# Reading an antibody interface on dihydrofolate reductase

A phenylalanine on a helix of this Bacillota dihydrofolate reductase marks a hydrophobic pocket, with leucines beside it and charged side chains nearby. Our binder, an antibody Fv, reaches toward it with its heavy-chain CDR3 loop. Every structure and outcome here is computed, and none comes from experiment.

Target sequence: MLSLMVAVAENNVIGKDNKLIWHIPNDLKYFKSVTSGHKILMGRKTFQSLPGILPGRPHLVLTRDRSFNVEDERVTVLHGMEEVMPYVDSEEEIFVVGGAEIYKTLLPYCKKAYITRINESFEGDAFFPHFDESMWITDSITEGIVDEKNKYPHSFYVYTRK

Starting design: VH: QVQLVQSGAEVKKPGASVKVSCKAFGYTFTNFDIHWVRQAPGQGLEWVGWINPKSGETNYAQKFQGRVTMTRDTSISTAYMELSRLRSDDTAVYYCARASSFRYVPGIIVYWGQGTMVTVSS VL: DIQMTQSPSSVSASVGDRVTIACRASQSVDDYLNWYQQRPGKAPQLLIYAADYFQSGVPSRFSGSGSGTDFTLTINSLQPEDFATYYCQQGAETPYTFGGGTKLEIK

Co-folded model of the target and the binder:
């Protein structure tokens, strides 16, 4: 099954110029704890933004570029929804980690959503797709601690699709 | 396989300028910032600045403000760093580099060019 | 700017020894602390990122620890290829700043 994982600003921004426009170390810790031991699914651009293959997380890379290849046993390249569907139908939880086009394409197939909501608006060029909360059960809301290094009010929402 | 390939070593006199190039391979050049880092002989690493290849926006360390200019040519996937009014303490290896930008693990300098030795001597 | 203080500046050790290198930030960088290994005449190479993560191919004798302002790199049972200079780097904010380095030399 697919679970969506994202951090989103009040104005629905998720990035600008392929970089993060806020720093919330608590969100890094949250990502590490939630995704450890699970497959992560991303687009090619997000894959190229990584510092390398993240430990303890097999990588699924969805791209239309049939010439794209990664020679690493921890990486599986997928070229279309037909190849994604076995993971949608699987019992194991697989985290969709972006970018914007991947969120848009895969949100309809996600059964859970892990959304860090940041109570600030930012200028950006990448946006989270429309998320109709009426179609989701809010399982939990955990307030993030605001301090010197986590300057923006934020909360960790977990949703399950109705 | 991301690769950054830099121009060759340069010898300059004090007061001159140097322009170092950095050609990128294996990714979409405009998608990620290029950082510049220098290392004087026997010394540590010093961040010089970055350029956003898409917009041309730059950010320079205060020490270099007014003497450094970073540019790029997106048609050939190449970044440039020009340092003017050179002095002997600008003698260093200059590296271009690309950092990670993934939202959960940003700010990690992963891919380094081979370095360009710039020697400033009278 | 966040200042990074690294100690010791050099250490002389033998193959098989344990070495600990310290890095201190002038303000909290939380987990955004990276370690690099630099061999003579080569560019730095990423060794450990986000304080305690390992890059693929890093030997198990390397370990990172710490959070906030105080971080360590530990090398257990030194090998001949480990004699190099080690740098910490904060990735919390630009300018990305480096420690002064620790040169690890054979005794």
């Amino acid at each position: 099954m697919l679970s969506l994982m994202v951090a989103v600003a009040e104005n629905n921004v998720i990035g600008k110029d392929n970089k993060l426009i806020w720093h919330i170390p608590n969100d890094l810790k949250y990502f590490k704890s939630v995704t450890s031991g699970h497959k992560i699914l991303m687009g090619r651009k997000t894959f190229q933004s990584l510092p390398g293959i993240l430990p303890g997380r097999p990588h699924l890379v969805l791209t239309r570029d049939r010439s794209f290849n990664v020679e690493d046993e921890r990486v599986t390249v997928l070229h279309g929804m037909e190849e994604v569907m076995p993971y949608v139908d699987s019992e194991e939880e697989i985290f969709v980690v972006g970018g914007a086009e991947i969120y848009k394409t895969l949100l309809p197939y996600c059964k859970k959503a892990y959304i860090t909501r940041i109570n600030e608006s930012f200028e950006g060029d990448a946006f989270f797709p429309h998320f109709d909360e009426s179609m989701w059960i809010t399982d939990s809301i955990t307030e993030g601690i605001v301090d010197e290094k986590n300057k923006y009010p934020h909360s960790f929402y977990v949703y399950t699709r109705k | 396989q991301v690769q950054l390939v830099q121009s060759g070593a340069e010898v300059k006199k004090p007061g001159a300028s140097v322009k170092v190039s950095c050609k990128a391979f294996g990714y979409t050049f405009t998608n990620f910032d290029i950082h510049w880092v220098r290392q004087a002989p026997g010394q540590g690493l010093e961040w010089v600045g970055w350029i956003n290849p898409k917009s041309g926006e730059t950010n320079y360390a205060q020490k270099f403000q007014g003497r450094v200019t970073m540019t790029r040519d997106t048609s050939i996937s190449t970044a440039y760093m020009e340092l003017s009014r050179l002095r002997s303490d600008d003698t260093a290896v200059y590296y271009c580099a690309r950092a990670s930008s993934f939202r959960y693990v940003p700010g990690i300098i992963v891919y380094w060019g081979q370095g360009t030795m710039v020697t400033v001597s009278s | 700017d966040i200042q990074m203080t690294q100690s010791p500046s050099s250490v002389s050790a033998s193959v098989g020894d344990r070495v600990t290198i310290a890095c201190r930030a002038s303000q909290s960088v939380d987990d955004y602390l990276n370690w690099y290994q630099q061999r003579p005449g080569k560019a730095p190479q990423l060794l450990i990122y986000a304080a305690d993560y390992f890059q693929s191919g890093v030997p198990s004798r390397f370990s990172g620890s710490g959070s906030g302002t105080d971080f360590t790199l530990t090398i257990n049972s030194l090998q001949p290829e480990d004699f190099a200079t080690y740098y910490c780097q904060q990735g919390a904010e630009t300018p990305y700043t480096f420690g002064g380095g620790t040169k690890l030399e054979i005794k």

Numbering is sequential along each chain and follows no antibody scheme. Binder residues are marked heavy or light, and all others belong to the target. Each candidate is built on the running best and compared with it.

## 1. Heavy V105F + light A92L

Should heavy V105F + light A92L be avoided? No, it boosts predicted binding, and this candidate becomes the running best.

In CDR-H3, heavy V105 touches only target P51, whereas phenylalanine also reaches L28, F31 and L54. In CDR-L3, light L92 rests against K149, where alanine makes a backbone hydrogen bond to H23. The larger ring plausibly fills the hydrophobic pocket better, but the swaps arrive together, so neither can claim the gain.

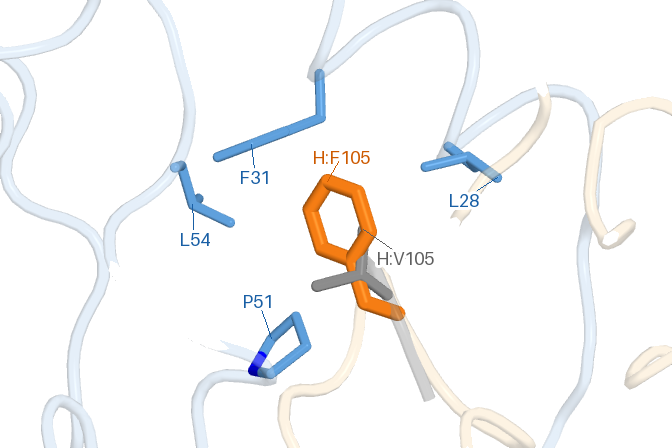
Heavy V105F beside target L28, F31, P51 and L54, with the old side chain gray, the new one orange and target residues blue. These views use one predicted model apiece and draw its polar contacts as dashes; the text counts only contacts that most of the models share.

## 2. Heavy F102S + light Y32L

Would you expect heavy F102S + light Y32L to help engage the target? No, it is predicted to hinder engagement severely, and the running best stands.

Heavy F102 in CDR-H3 nestles among target F31, T46, S49, L50 and V97. Serine keeps only L50 and loses the backbone hydrogen bond with S49. In CDR-L1, light Y32 lies against P25 and L28, while leucine merely grazes H23 and L28. Salt bridges to K29 and K32 also disappear. Removing both rings probably leaves the interface poorly filled.

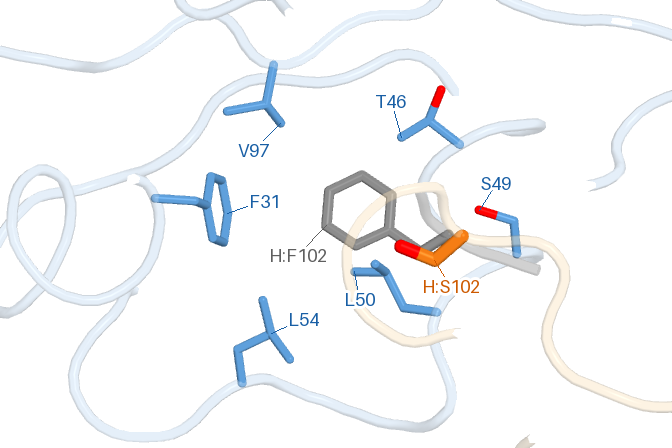
Heavy F102S among target F31, T46, S49, L50, L54 and V97.

## 3. Heavy Y104F + light Q55A

Does heavy Y104F + light Q55A make a better binder? No, the prediction is a worse one, so neither swap stays.

Without its hydroxyl, the CDR-H3 ring still contacts target D27, L28 and F31. In CDR-L2, alanine cannot make the hydrogen bond from light Q55 to the P51 backbone, and neighbouring light S56 loses its bond to R74. These polar losses may explain the decline, though the missing hydroxyl could also matter.

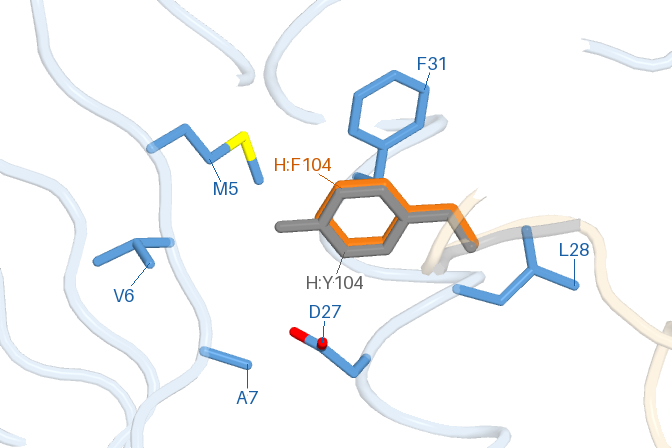
Heavy Y104F with target residues including D27, L28 and F31.

## 4. Heavy S100G + light L92V

Is heavy S100G + light L92V deleterious to binding? Yes, strongly so in the prediction, and the pair is dropped.

In the running best, heavy S100 in CDR-H3 meets target P51, and light L92 meets K149. The candidate cannot be placed reliably on the target, so no new contacts are available to explain the result. Glycine may loosen the loop, and valine has less reach than leucine, but both ideas are conjecture.

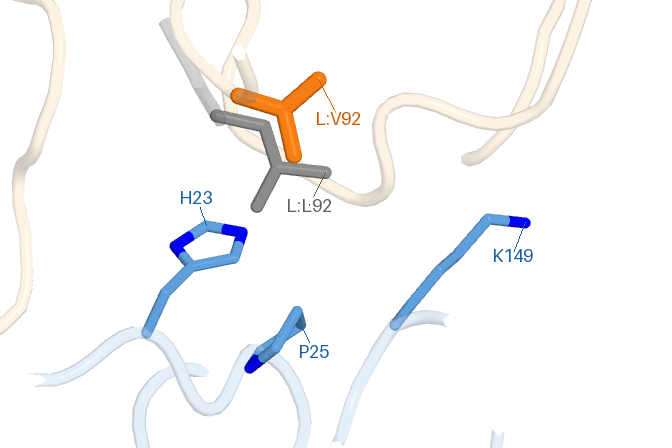
Light L92V near target H23, P25 and K149.

## 5. Heavy F32R + heavy Y104H

How would you label heavy F32R + heavy Y104H: gain, loss or neutral? It is a large predicted loss, leaving the running best unchanged.

Heavy F32 in CDR-H1 covers target Q48 and S49, while heavy Y104 sits against D27, L28 and F31. A flexible cation and a smaller, more polar ring may suit those surfaces poorly. The modelled arrangement is too uncertain to show what either does.

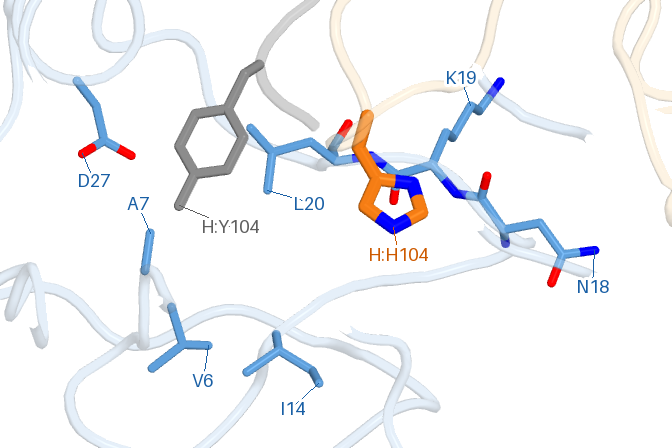
Heavy Y104H, laid onto the earlier design's pose, with target residues including A7, L20 and D27.

## 6. Heavy P106E

A quick check on heavy P106E: gain, loss or wash? A computed gain, and the new running best.

This CDR-H3 proline leans on target H23. Glutamate hydrogen-bonds to that histidine and lies against L20. Elsewhere, heavy R103 gains contact with A7 and a salt bridge to D27, and heavy K54 pairs with D125. This lone swap earns the credit, although the benefit could come from its own contacts or from the loop settling differently without proline's constraint.

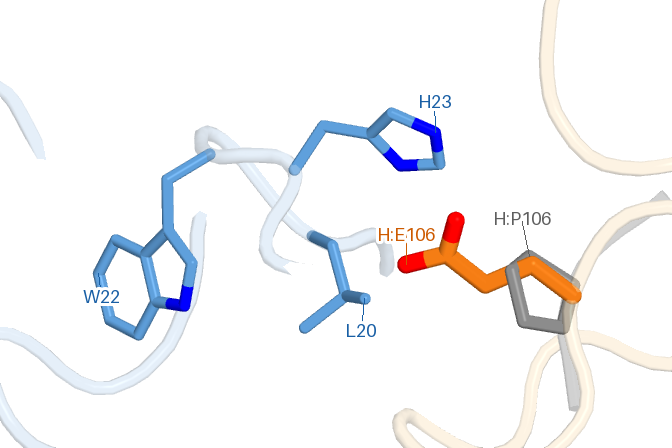
Heavy P106E beside target L20, W22 and H23.

## 7. Light Y32N

Should light Y32N be avoided? Yes, modelled binding drops, so tyrosine stays.

The CDR-L1 ring covers target P25 and L28, whereas asparagine finds no lasting contact. Hydrogen bonds from light S67 to K29 and light L92 to H23 also go. Since leucine likewise makes little contact here in candidate 2, this surface seems to favor a broad ring.

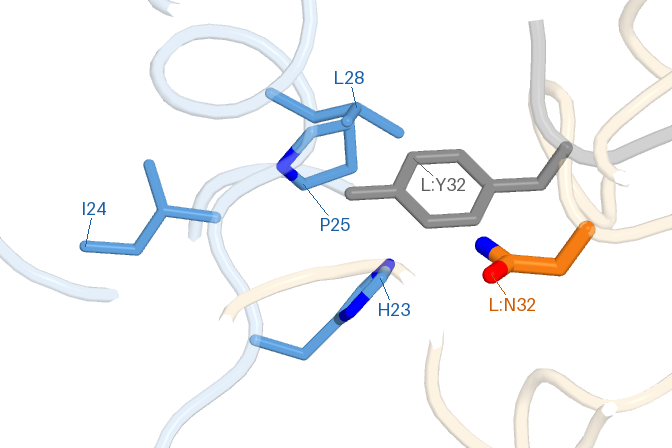
Light Y32N near target H23, I24, P25 and L28.

## 8. Heavy N52K

Would you expect heavy N52K to help the binder engage? No, it is expected to hinder binding and is set aside.

Heavy N52 in CDR-H2 hydrogen-bonds to the backbone of target D17. Lysine gives up that bond and brings a positive charge close to K19, so repulsion is a likely contributor. Heavy K54 also loses its salt bridge, and heavy R103 trades contact with A7 and L20 for F31.

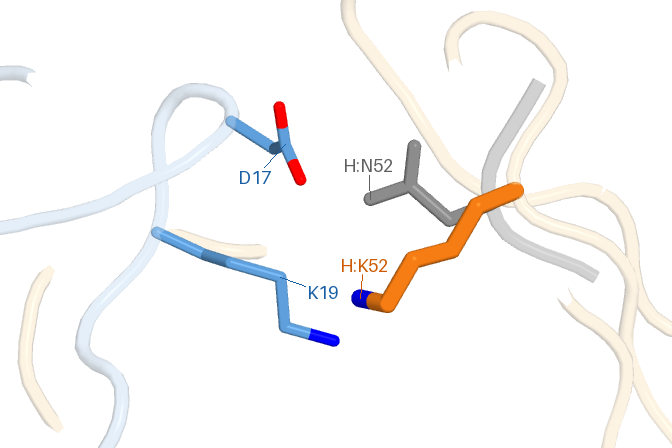
Heavy N52K with target D17 and K19.

## 9. Heavy D33Y + heavy R98S

Does heavy D33Y + heavy R98S improve this binder? No, it is predicted to be far worse, and the running best holds.

In CDR-H1, tyrosine still touches target K19 but cannot replace aspartate's salt bridge. In CDR-H3, serine loses arginine's hydrogen bond to the Q48 backbone and makes no stable contact. Heavy S101 and heavy F102 also lose their backbone bonds with S49, suggesting that the disturbance spreads along the loop. We cannot apportion the damage between the swaps.

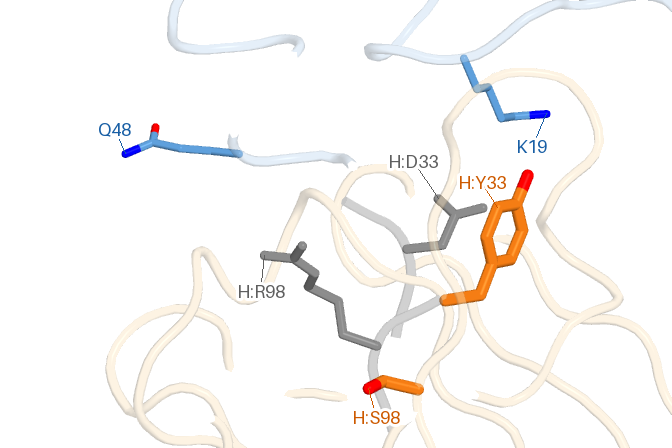
Heavy D33Y + heavy R98S with target K19 and Q48.

## 10. Light F54L + light G91W

Is light F54L + light G91W deleterious? No, it is computed to be advantageous, and both swaps join the running best.

Light position 54 in CDR-L2 only brushes target P55, before and after. In CDR-L3, glycine has no persistent contact, and tryptophan just skims H23 and L28. Heavy E106 gains contact with K19, light S56 moves its hydrogen bond from R74 to the I53 backbone, and heavy R98 lets go of Q48. These contacts do not clearly explain the gain.

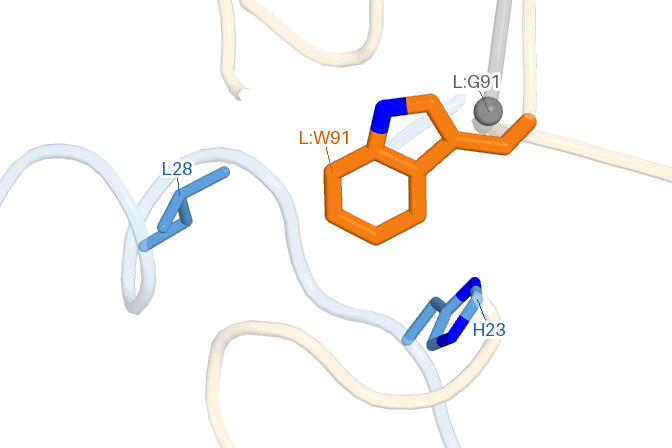
Light G91W near target H23 and L28.

## 11. Heavy R103Y + light A50L

Which label fits heavy R103Y + light A50L: gain, loss or neutral? A predicted loss, so neither is kept.

Heavy R103 in CDR-H3 contacts target A7 and L20 and hydrogen-bonds to the A7 backbone. Tyrosine keeps the packing, adds W22, and bonds to W22 and D27 instead. In CDR-L2, leucine touches L28 but lacks alanine's backbone bond to K32. The new contacts look attractive, yet may not repay the loss of arginine's charge or the earlier bonds.

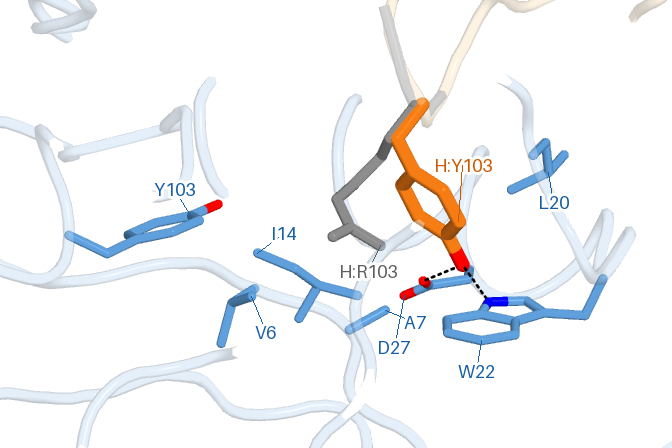
Heavy R103Y with target residues including A7, L20, W22 and D27.

## 12. Heavy E106Q + light Y53F

A quick check on heavy E106Q + light Y53F: gain, loss or wash? About a wash in the prediction, so the running best remains.

Glutamine preserves the packing of heavy E106 against target K19 and L20, while hydrogen bonding shifts from H23 to the L20 backbone. In CDR-L2, light F53 keeps tyrosine's contacts with K32, P55 and R57 but loses the hydrogen bond to R57. Neither the charge nor the hydroxyl appears essential, unless the swaps offset each other.

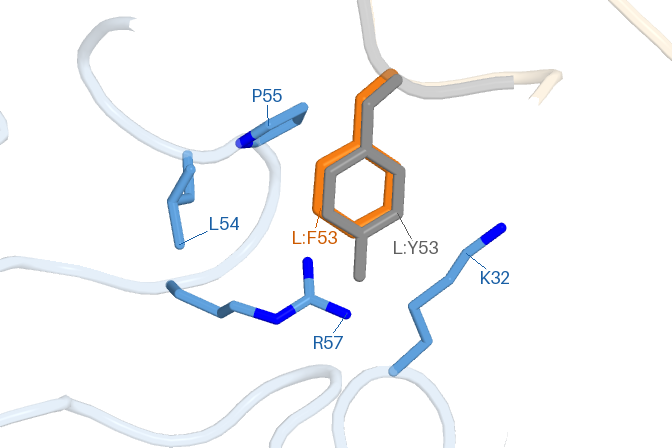
Light Y53F beside target K32, L54, P55 and R57.

## 13. Heavy K54N

Should heavy K54N be avoided? Not necessarily; it is predicted to be roughly neutral, though it is not carried forward.

This CDR-H2 lysine touches target D17 and forms a salt bridge with D125. Asparagine instead hydrogen-bonds to D17. Perhaps one polar interaction compensates for the other, or the bridge contributes little.

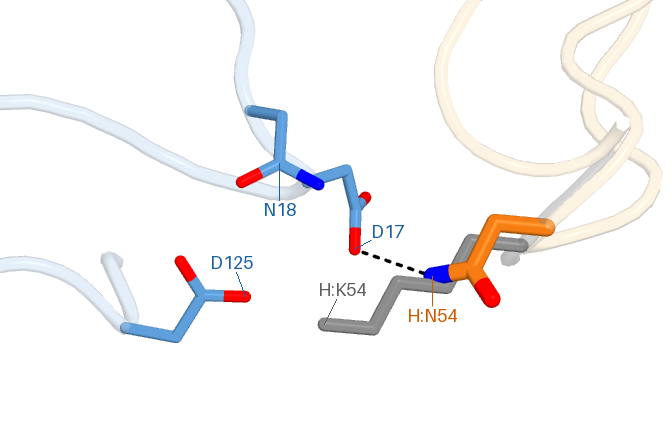
Heavy K54N with target D17, N18 and D125.

## 14. Heavy F105M

Would you expect heavy F105M to help? No, modelled engagement seems about the same, and phenylalanine stays.

Methionine reaches the same target residues from CDR-H3: L28, F31, P51 and L54. Heavy Y104 loses L28, while other heavy-chain contacts form at N18 and K19. The inference is that hydrophobic reach matters more here than aromaticity.

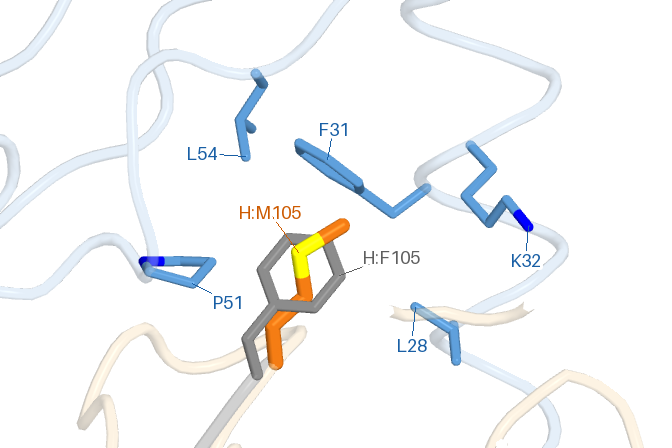
Heavy F105M among target L28, F31, K32, P51 and L54.

## 15. Heavy N31Q + light Y49V

Does heavy N31Q + light Y49V make a better binder? No, a worse one by prediction, and the pair is discarded.

In CDR-H1, the longer glutamine touches target N18 without asparagine's hydrogen bond. Light Y49, a framework residue, spans P51 and L54, but valine reaches only P51. Either the altered amide geometry or the reduced coverage could account for the decline.

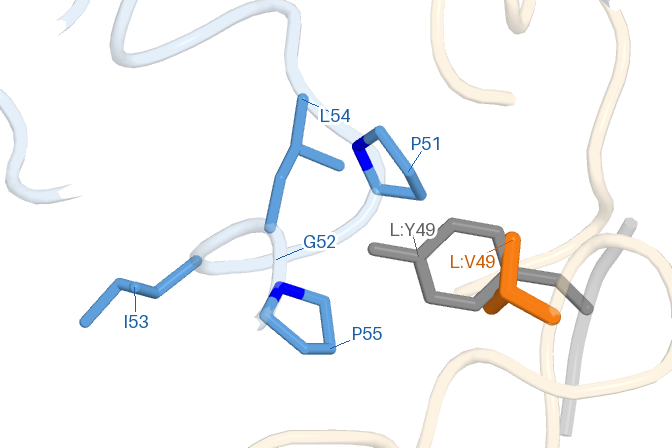
Light Y49V beside target P51, G52, I53, L54 and P55.

## The resulting design

Candidate 10 is the overall best, carrying heavy V105F + heavy P106E + light F54L + light G91W + light A92L. Its predicted binding is far better than the start's, and its interface is modelled with confidence.

Final sequence: VH: QVQLVQSGAEVKKPGASVKVSCKAFGYTFTNFDIHWVRQAPGQGLEWVGWINPKSGETNYAQKFQGRVTMTRDTSISTAYMELSRLRSDDTAVYYCARASSFRYFEGIIVYWGQGTMVTVSS VL: DIQMTQSPSSVSASVGDRVTIACRASQSVDDYLNWYQQRPGKAPQLLIYAADYLQSGVPSRFSGSGSGTDFTLTINSLQPEDFATYYCQQWLETPYTFGGGTKLEIK

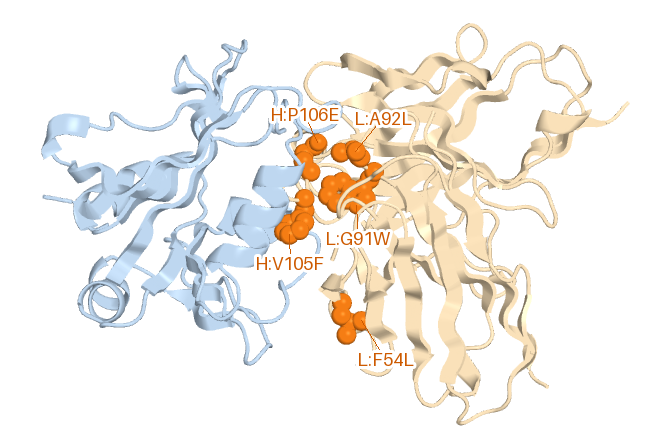
The whole final complex, with the target pale blue, the binder pale orange and side chains that differ from the start as orange spheres.

## What this target wants

The predictions favor a CDR-H3 that fills the pocket around target F31, with aromatic rings at heavy 102 and 104 and a large hydrophobe, phenylalanine or methionine, at heavy 105. At heavy 106 they prefer glutamate to proline, and glutamine appears acceptable. Rings at light 32, 49 and 53 cover the neighbouring surfaces around target P25, P51 and P55. Light W91, light L92 and light L54 belong to the favored combination, though none is tested alone.

For polar contacts, they favor keeping heavy D33 opposite target K19, heavy N31 at N18, heavy R103 at A7 and light Q55 at the P51 backbone, although this evidence comes from paired swaps. The best model also sets acidic light-chain residues against target K29, K32 and K149.

The predictions argue against shrinking the contacting rings, placing lysine at heavy 52 near target K19, and making swaps that unsettle the CDR-H3 backbone along target S49.